A tyrosine on one helix is the landmark of this site, on a PagR family transcriptional repressor from Bacillota. It offers a binder both an aromatic face to rest against and a hydroxyl for hydrogen bonding. Our binder is a nanobody, whose variable loops are called CDR1, CDR2 and CDR3.

Target sequence: MENIKMNNLNDDELYVVNLAERLKAVSHPARLCIVKKLYINGECNVSYFTGCMDVSQSGISQHLSKLKDLGIVTARKQGTESYYSLVDENIIRLVKTFFTEGKDE

Starting nanobody: QVKLQESGGGLVQPGGSLRLSCASSVPISSFNRMGWYRQAPGKQRELVAGINDVGITNYADSVKGRFTISRDDAKNTVFLQMNSLTTEDTAVYYCNARLIRRRELSQYWGQGTQVTVSS

Folding the sequences together gives this model.
């Protein structure tokens, strides 16, 4: 099995590949709900996400792990809680574009 | 060299109002989000209110309907209007600003301003 090599991509090609990976990661309804909530609230603990698309707590943890591994979110600990924040500028721009409705928002 | 300076704290009677200000040494339009946190003695610091770069706000349940966060980009200042204060609102209030650059989150904190709700 042969994987596509990413060596020697120019800057425009690297941008496309990286953006496609980010878009794929957030295309799942639960992960999109998670990133929307983070955009609106700035920082959320794990319990805040248990209402996202009726996904179990273990499912939420798996989605957060995927987003964190891709650098879309970051986590900090406070006591026994983990708090998550969006840090991917492209995903922030995407959520801002799709989930803001002008000045009435 | 980001510096945040809170003002407007003090002593107020229950049911009273206070307005907190947070002045920034840099344009507040450069931040992705600003907000207010508070910490009462013996408790963890908690979010009170936040406002992002497009003006979307969020509030802790305990202050919703009583507190209003706002921003004035021309004055480089974020405000917290606090109405219908109770003794449970007594805390040090901290201004916070968040900046995201190259997928790194930077946070900046003010020194805090004391709010005391007491007769």
């Amino acid at each position: 099995m042969e994987n596509i090599k990413m060596n020697n991509l120019n800057d425009d090609e690297l941008y496309v590949v990286n953006l496609a990976e980010r878009l794929k990661a957030v295309s799942h309804p639960a992960r999109l709900c998670i990133v929307k909530k983070l955009y609106i609230n700035g920082e959320c603990n794990v319990s805040y996400f248990t209402g996202c698309m009726d996904v179990s707590q273990s499912g939420i943890s798996q989605h957060l792990s995927k987003l964190k591994d891709l650098g879309i979110v970051t986590a900090r600990k406070q006591g026994t809680e983990s708090y998550y924040s969006l840090v991917d500028e492209n995903i922030i721009r995407l959520v801002k574009t799709f989930f803001t409705e002008g000045k009435d928002e | 060299q980001v510096k945040l300076q809170e003002s407007g704290g003090g002593l107020v009677q229950p049911g009273g109002s206070l307005r907190l200000s947070c002045a920034s040494s840099v344009p507040i339009s450069s931040f992705n989000r600003m907000g207010w946190y508070r910490q009462a003695p013996g408790k963890q610091r908690e979010l009170v209110a936040g406002i992002n770069d497009v003006g979307i706000t969020n509030y802790a349940d305990s202050v919703k309907g009583r507190f209003t966060i706002s921003r004035d980009d021309a004055k480089n200042t974020v405000f917290l209007q606090m109405n219908s204060l109770t003794t449970e609102d007594t805390a040090v209030y901290y201004c916070n600003a968040r900046l995201i650059r190259r997928r790194e989150l930077s946070q900046y904190w003010g020194q805090g301003t004391q709010v005391t709700v007491s007769s």

Residues are numbered sequentially along each chain, not by an antibody scheme. Nothing here is measured in a lab: every structure and every effect comes from a prediction model. Each variant is built on the working design, the best so far, and its mutations are carried forward only if it improves on that design.

## Variant 1: D53L+R103Y

Binder D53, in CDR2, forms a salt bridge with target K96. Binder R103, in CDR3, forms one with target D88 but lies near the like-charged R22.

Placed in the working design, D53L+R103Y shifts predicted binding very unfavorably. The model cannot place the nanobody reliably. Leucine may be a poor neighbor for the charged lysine, though the two mutations cannot be separated.

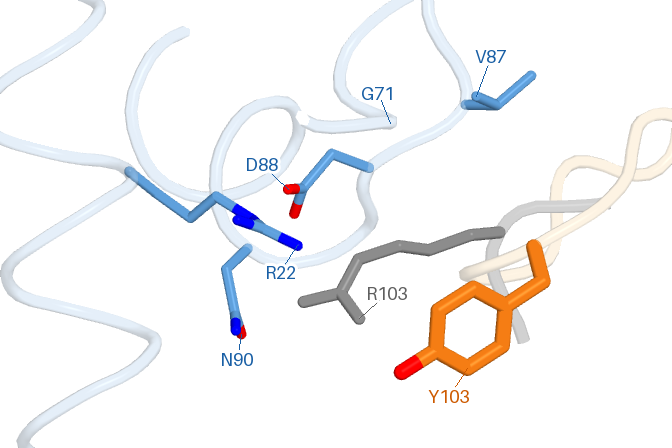
R103Y overlaid on the earlier pose near target R22, V87 and D88, with the old side chain gray, the new one orange and target residues blue. Throughout, dashed lines are the polar contacts of just the one model drawn; only those that persist from model to model count as bonds in the text.

## Variant 2: R33Y+I100Y+R102H

In CDR1, R33 hydrogen-bonds to the backbone of target Y39 and I40 and lies against N41 and G42. In CDR3, I100 rests on target V87 and I92, while the backbone of R102 bonds to target E89.

R33Y+I100Y+R102H leaves the nanobody a weaker binder in prediction. No dependable complex emerges. Rigid tyrosine rings may fit poorly where a flexible arginine and a smaller isoleucine sat.

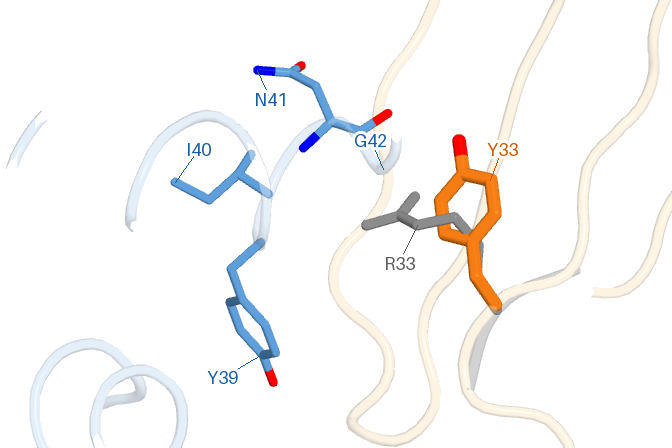
R33Y overlaid on the earlier pose, with target Y39, I40, N41 and G42.

## Variant 3: R33H+N52V+I100L

Binder R33 and I100 start with those same contacts, and N52, in CDR2, only grazes target Y39.

The R33H+N52V+I100L variant's predicted affinity stays about level with the working design, so we keep the original. H33 bonds to the backbone of target I40 and N41, V52 leans on Y39 and I40, and L100 meets V87 and E89. Binder D53 gains a bond to target Y39, while binder Q44 and N58 lose theirs to target Q78 and N41. Gains and losses plausibly cancel.

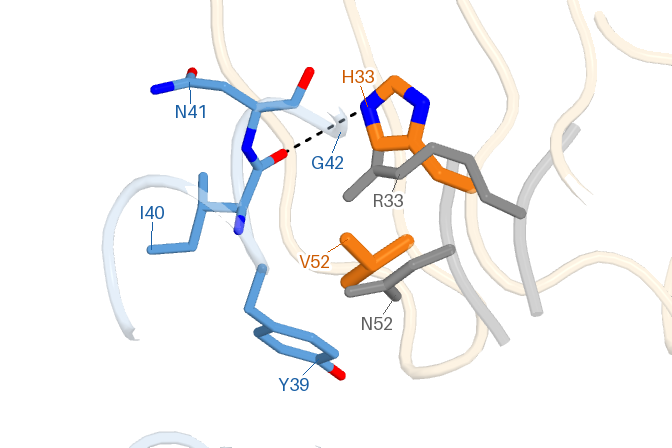
R33H and N52V beside target Y39, I40, N41 and G42.

## Variant 4: N58L+R102K

Binder N58, in CDR2, sits against target N41 and bonds to its backbone. Binder R102 reaches target E89 through its own backbone.

Following N58L+R102K, the target is expected to be bound far worse, and the binding geometry becomes uncertain. Lysine preserves the charge and backbone at 102, so suspicion falls on leucine, which puts a nonpolar group against a polar asparagine.

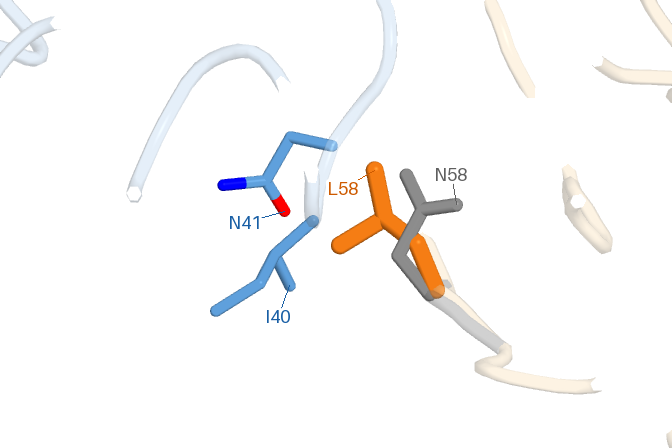
N58L overlaid on the earlier pose, next to target I40 and N41.

## Variant 5: V54Y+I100V+R103G

Binder V54, in CDR2, touches target K96. In CDR3, I100 covers target V87 and I92, and R103 pairs with target D88.

V54Y+I100V+R103G seems to diminish predicted affinity sharply. Without a trustworthy pose we can only speculate: tyrosine may crowd position 54, or glycine may make CDR3 too flexible.

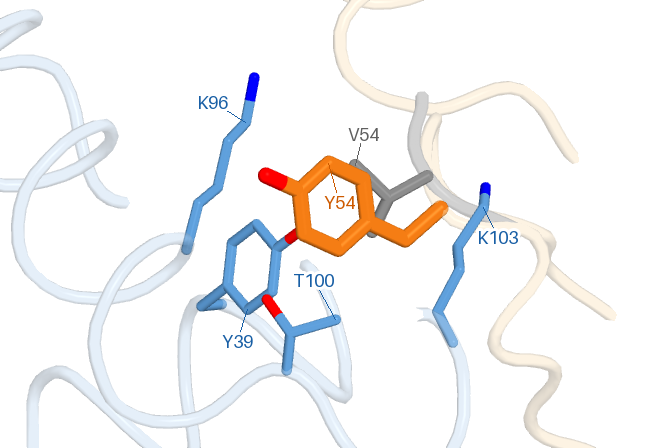
V54Y with target Y39, K96, T100 and K103.

## Variant 6: D53W+I56W+R103K

Binder D53 and R103 hold their salt bridges to target K96 and D88. Binder I56, in CDR2, brushes target Y39, I40 and T100.

When it comes to D53W+I56W+R103K, modelled binding gets much worse. The model settles on no convincing arrangement. Two tryptophans in one short loop may be more than this surface can accommodate.

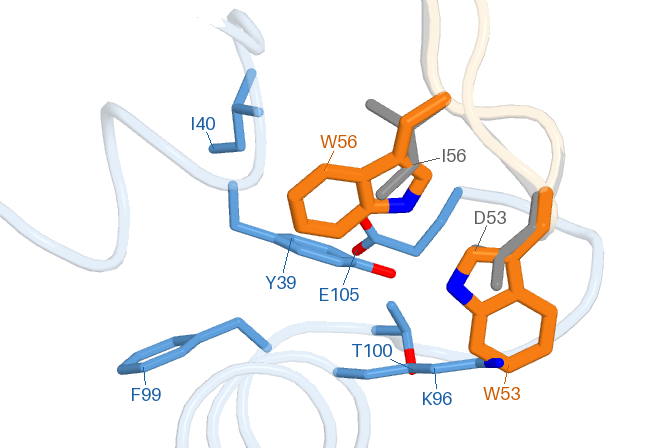
D53W and I56W overlaid on the earlier pose, near target Y39, I40, K96 and T100.

## Variant 7: V54G+T57R

Both positions lie in CDR2. V54 rests against target K96, and T57 has no lasting contact with the target.

V54G+T57R shifts predicted binding favorably, and this variant becomes the working design. The backbone of G54 now bonds to target Y39, as does binder D53, while binder N52 lies against the tyrosine and bonds to its backbone. In exchange, D53 loses its salt bridge, and binder R33 and Q44 lose their bonds to target Y39 and Q78.

Removing the branched valine probably lets CDR2 close around the tyrosine. R57 makes no consistent contact, although an indirect contribution remains possible.

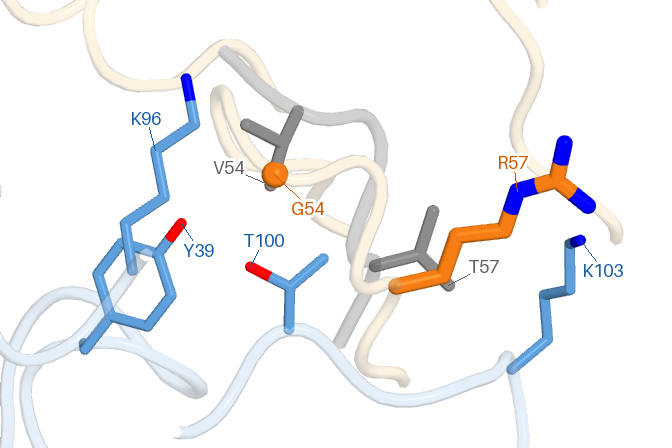
V54G and T57R, with target Y39, K96, T100 and K103.

## Variant 8: R33L+R101Y

Binder R33 now bonds to the backbone of target I40 and still lies along N41 and G42. Binder R101, in CDR3, only skims target E89.

R33L+R101Y is predicted to leave a much weaker binder, with no well-defined placement. Leucine's side chain cannot donate a hydrogen bond to the exposed target backbone, which may explain part of the drop.

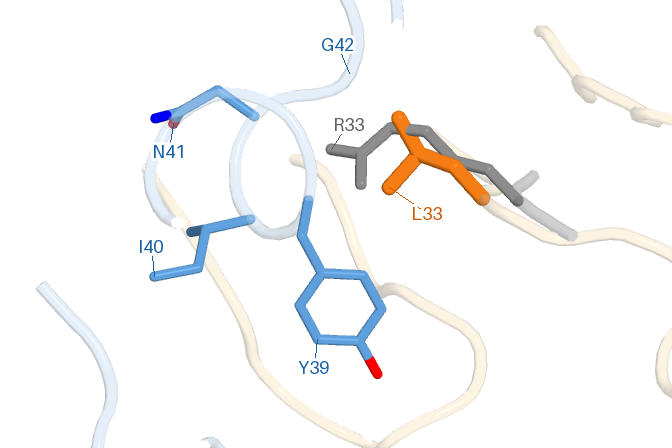
R33L beside target Y39, I40, N41 and G42.

## Variant 9: R103K+L105P

In CDR3, R103 lies against target R22 and V87 and pairs with D88. L105 makes only glancing contact with target S85 and V87.

The R103K+L105P variant's computed affinity sinks far below the working design. K103 touches target D88 without a salt bridge and stays near the positive R22, while P105 meets target V87. Binder R98 loses its bond to target S85, and binder I100 leaves target I92. These wider losses suggest that proline, which restricts the backbone, distorts the loop.

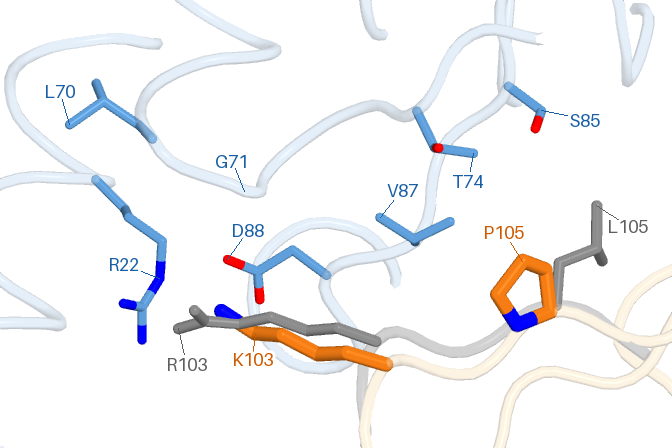
R103K and L105P near target R22, S85, V87 and D88.

## Variant 10: R33K+I56T+R98K

Binder R33 bonds to the backbone of target I40, and binder I56 now rests on target Y39, I40 and T100. In CDR3, R98 bonds to target S85.

After R33K+I56T+R98K, the target should be bound far worse, according to the model, which finds no reliable pose. Lysine keeps arginine's charge but lacks its flat, multi-donor head, and threonine offers less nonpolar surface than isoleucine. Any of these could matter.

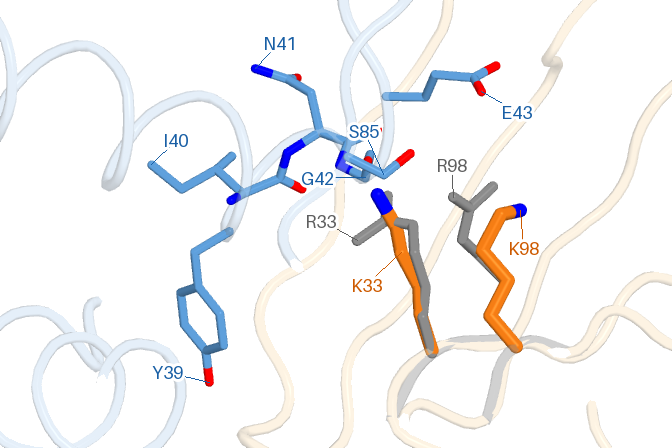
R33K and R98K overlaid on the earlier pose, with target I40, N41, G42, E43 and S85.

## Variant 11: N52S+G54S+L105P

Binder N52 and G54 both hydrogen-bond to target Y39, while binder L105 sits at the fringe of target S85 and V87.

N52S+G54S+L105P appears to reduce predicted affinity severely, and the complex is left unresolved. Serine at 52 may be too short to reach the tyrosine's backbone. Proline at 105 also recurs from variant 9, so the serines need not be responsible.

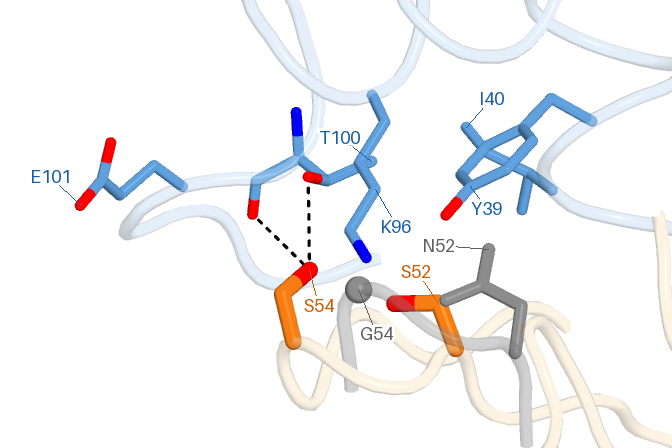
N52S and G54S near target Y39, I40, K96 and T100.

## Variant 12: D53E+G54D+Y59H

In CDR2, D53 bonds to target Y39 and touches K96, G54 bonds to Y39 through its backbone, and Y59 has no regular target partner.

With D53E+G54D+Y59H, predicted binding gets worse. Yet E53 and D54 both form salt bridges with target K96, D54 bonds to Y39, and binder R98 pairs with target E43. H59 stays clear of the target.

The cost may lie elsewhere: binder N52 loses its hold on target Y39, and binder I56 leaves target T100. Extra salt bridges need not compensate for a poorer fit, especially when they crowd two acids together.

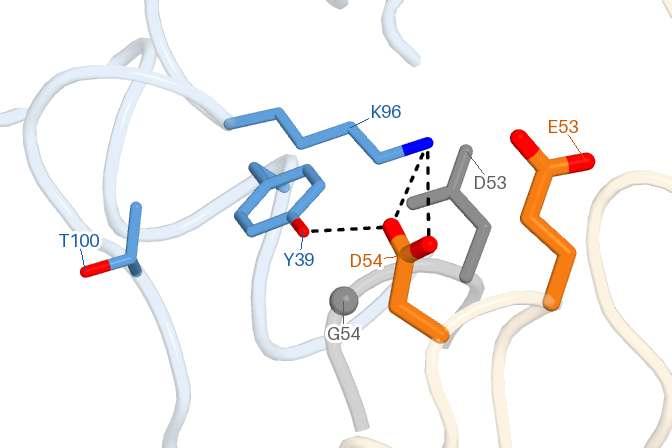
D53E and G54D with target Y39, K96 and T100.

## Variant 13: R57W+R101H+R102W

Binder R57 has no persistent target contact. In CDR3, R101 grazes target E89, and the backbone of R102 bonds to it.

In the working design, R57W+R101H+R102W shifts computed binding very unfavorably. No credible pose results, and the modest contacts at stake do not explain so large a fall.

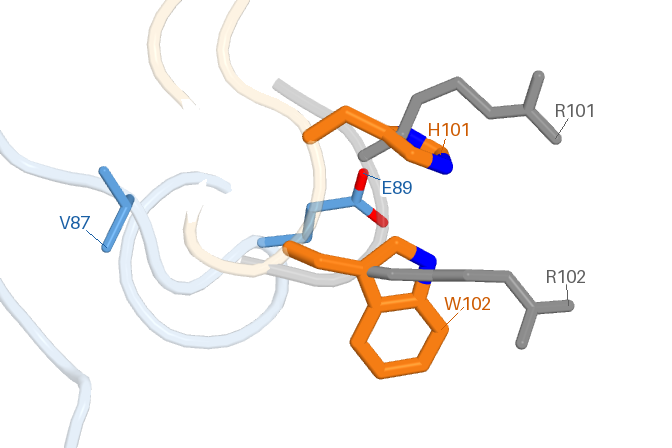
R101H and R102W beside target V87 and E89.

## Variant 14: R33H+I100V+R103A

Binder R33 bonds to the backbone of target I40, and binder I100 covers target V87 and I92. Binder R103 sits between an attractive partner, target D88, and a repulsive one, R22.

R33H+I100V+R103A leaves a stronger binder in prediction and becomes the working design. H33 lies on target N41 and G42 without the backbone bond, V100 keeps both hydrophobic contacts, and A103 hardly meets the target. Binder Y37, in the framework, gains a bond to target E43, and binder R98 gains one to the backbone of target G42. Binder I56 slips off target Y39.

Smaller side chains may let the nanobody settle closer, and alanine removes the repulsion with R22. No single mutation can take the credit, but the D88 salt bridge appears dispensable.

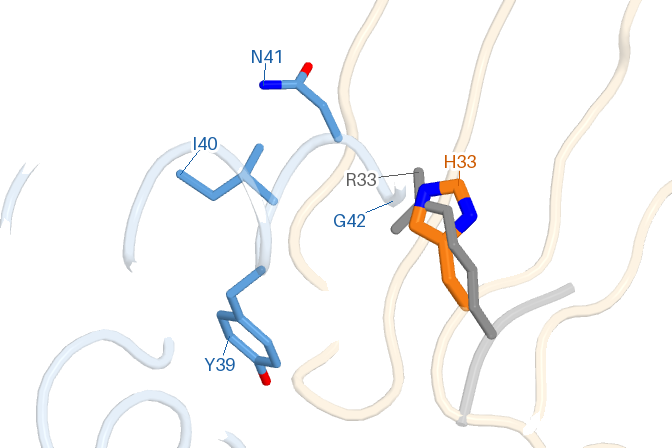
R33H against target Y39, I40, N41 and G42.

## Variant 15: G54N+R102D+E104N

Binder G54 and R102 use their backbones to bond to target Y39 and E89, respectively. E104, in CDR3, only brushes target V87.

The G54N+R102D+E104N variant's predicted affinity rises above the working design, which it replaces. N54 nestles against target Y39 and K96, bonding to Y39 and to the backbone of K96 and F99. Binder D53 regains its salt bridge with K96, while binder N58 leaves target I40. D102 keeps the backbone bond despite sharing E89's negative charge, and N104 remains peripheral.

The likeliest contributor, though untested alone, is N54. Its neutral amide can both donate and accept hydrogen bonds, whereas the similarly sized aspartate of variant 12 can only accept them.

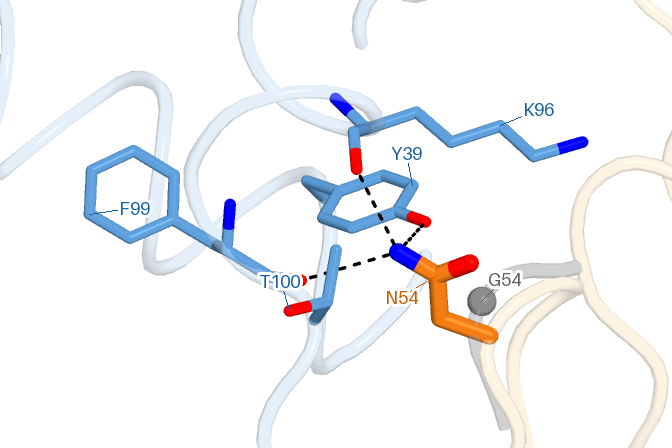
G54N among target Y39, K96, F99 and T100.

## Variant 16: N58W+V100K+D102Q

Binder N58 bonds to target N41, V100 rests on target V87 and I92, and the backbone of D102 bonds to target E89.

Following N58W+V100K+D102Q, the target is predicted to be bound far worse, with no dependable pose. Tryptophan may overfill the space beside N41, and lysine would bring a charge onto a hydrophobic patch.

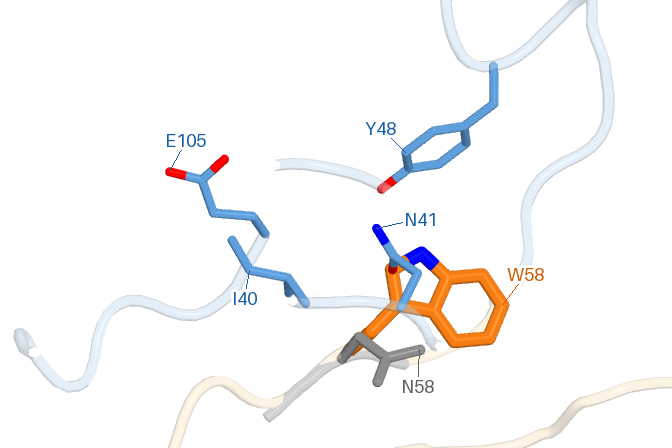
N58W overlaid on the earlier pose, with target I40, N41 and Y48.

## What the target asks of a binder

The best design overall is variant 15, which differs from the start by R33H+V54N+T57R+I100V+R102D+R103A+E104N. It is predicted to bind far better than the starting nanobody, although the modelled interface is only moderately certain.

Final nanobody: QVKLQESGGGLVQPGGSLRLSCASSVPISSFNHMGWYRQAPGKQRELVAGINDNGIRNYADSVKGRFTISRDDAKNTVFLQMNSLTTEDTAVYYCNARLVRDANLSQYWGQGTQVTVSS

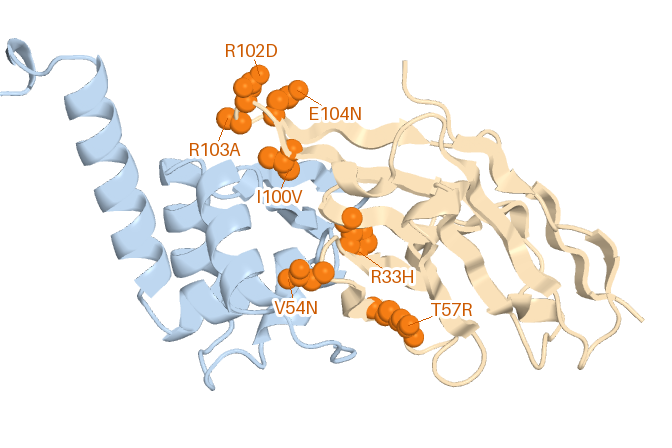
The final complex, with the target pale blue, the binder pale orange and side chains that differ from the start as orange spheres.

Around target Y39 and K96, the predictions favor compact polar side chains in CDR2: asparagine at 52 and 54 and aspartate at 53, with isoleucine at 56 to cover target I40. Along target I40 to G42, they favor hydrogen-bond donors, namely histidine or arginine at binder position 33 and asparagine at 58. Binder R98 and Y37 serve target E43, with R98 also reaching S85, and framework Q44 meets target Q78.

Target V87 and I92 suit a modest branched hydrophobe, such as valine, at binder position 100. Position 102 holds target E89 through its backbone and tolerates either charge, while alanine suffices at 103.

Because mutations always come in groups, the warnings are provisional. The predictions disfavor variants with large aromatics in CDR2 or at positions 33 and 100, leucine in place of the polar residues at 33, 53 or 58, lysine at 98 or 100, and proline at 105. They also argue against adding salt bridges at the expense of a close fit around target Y39.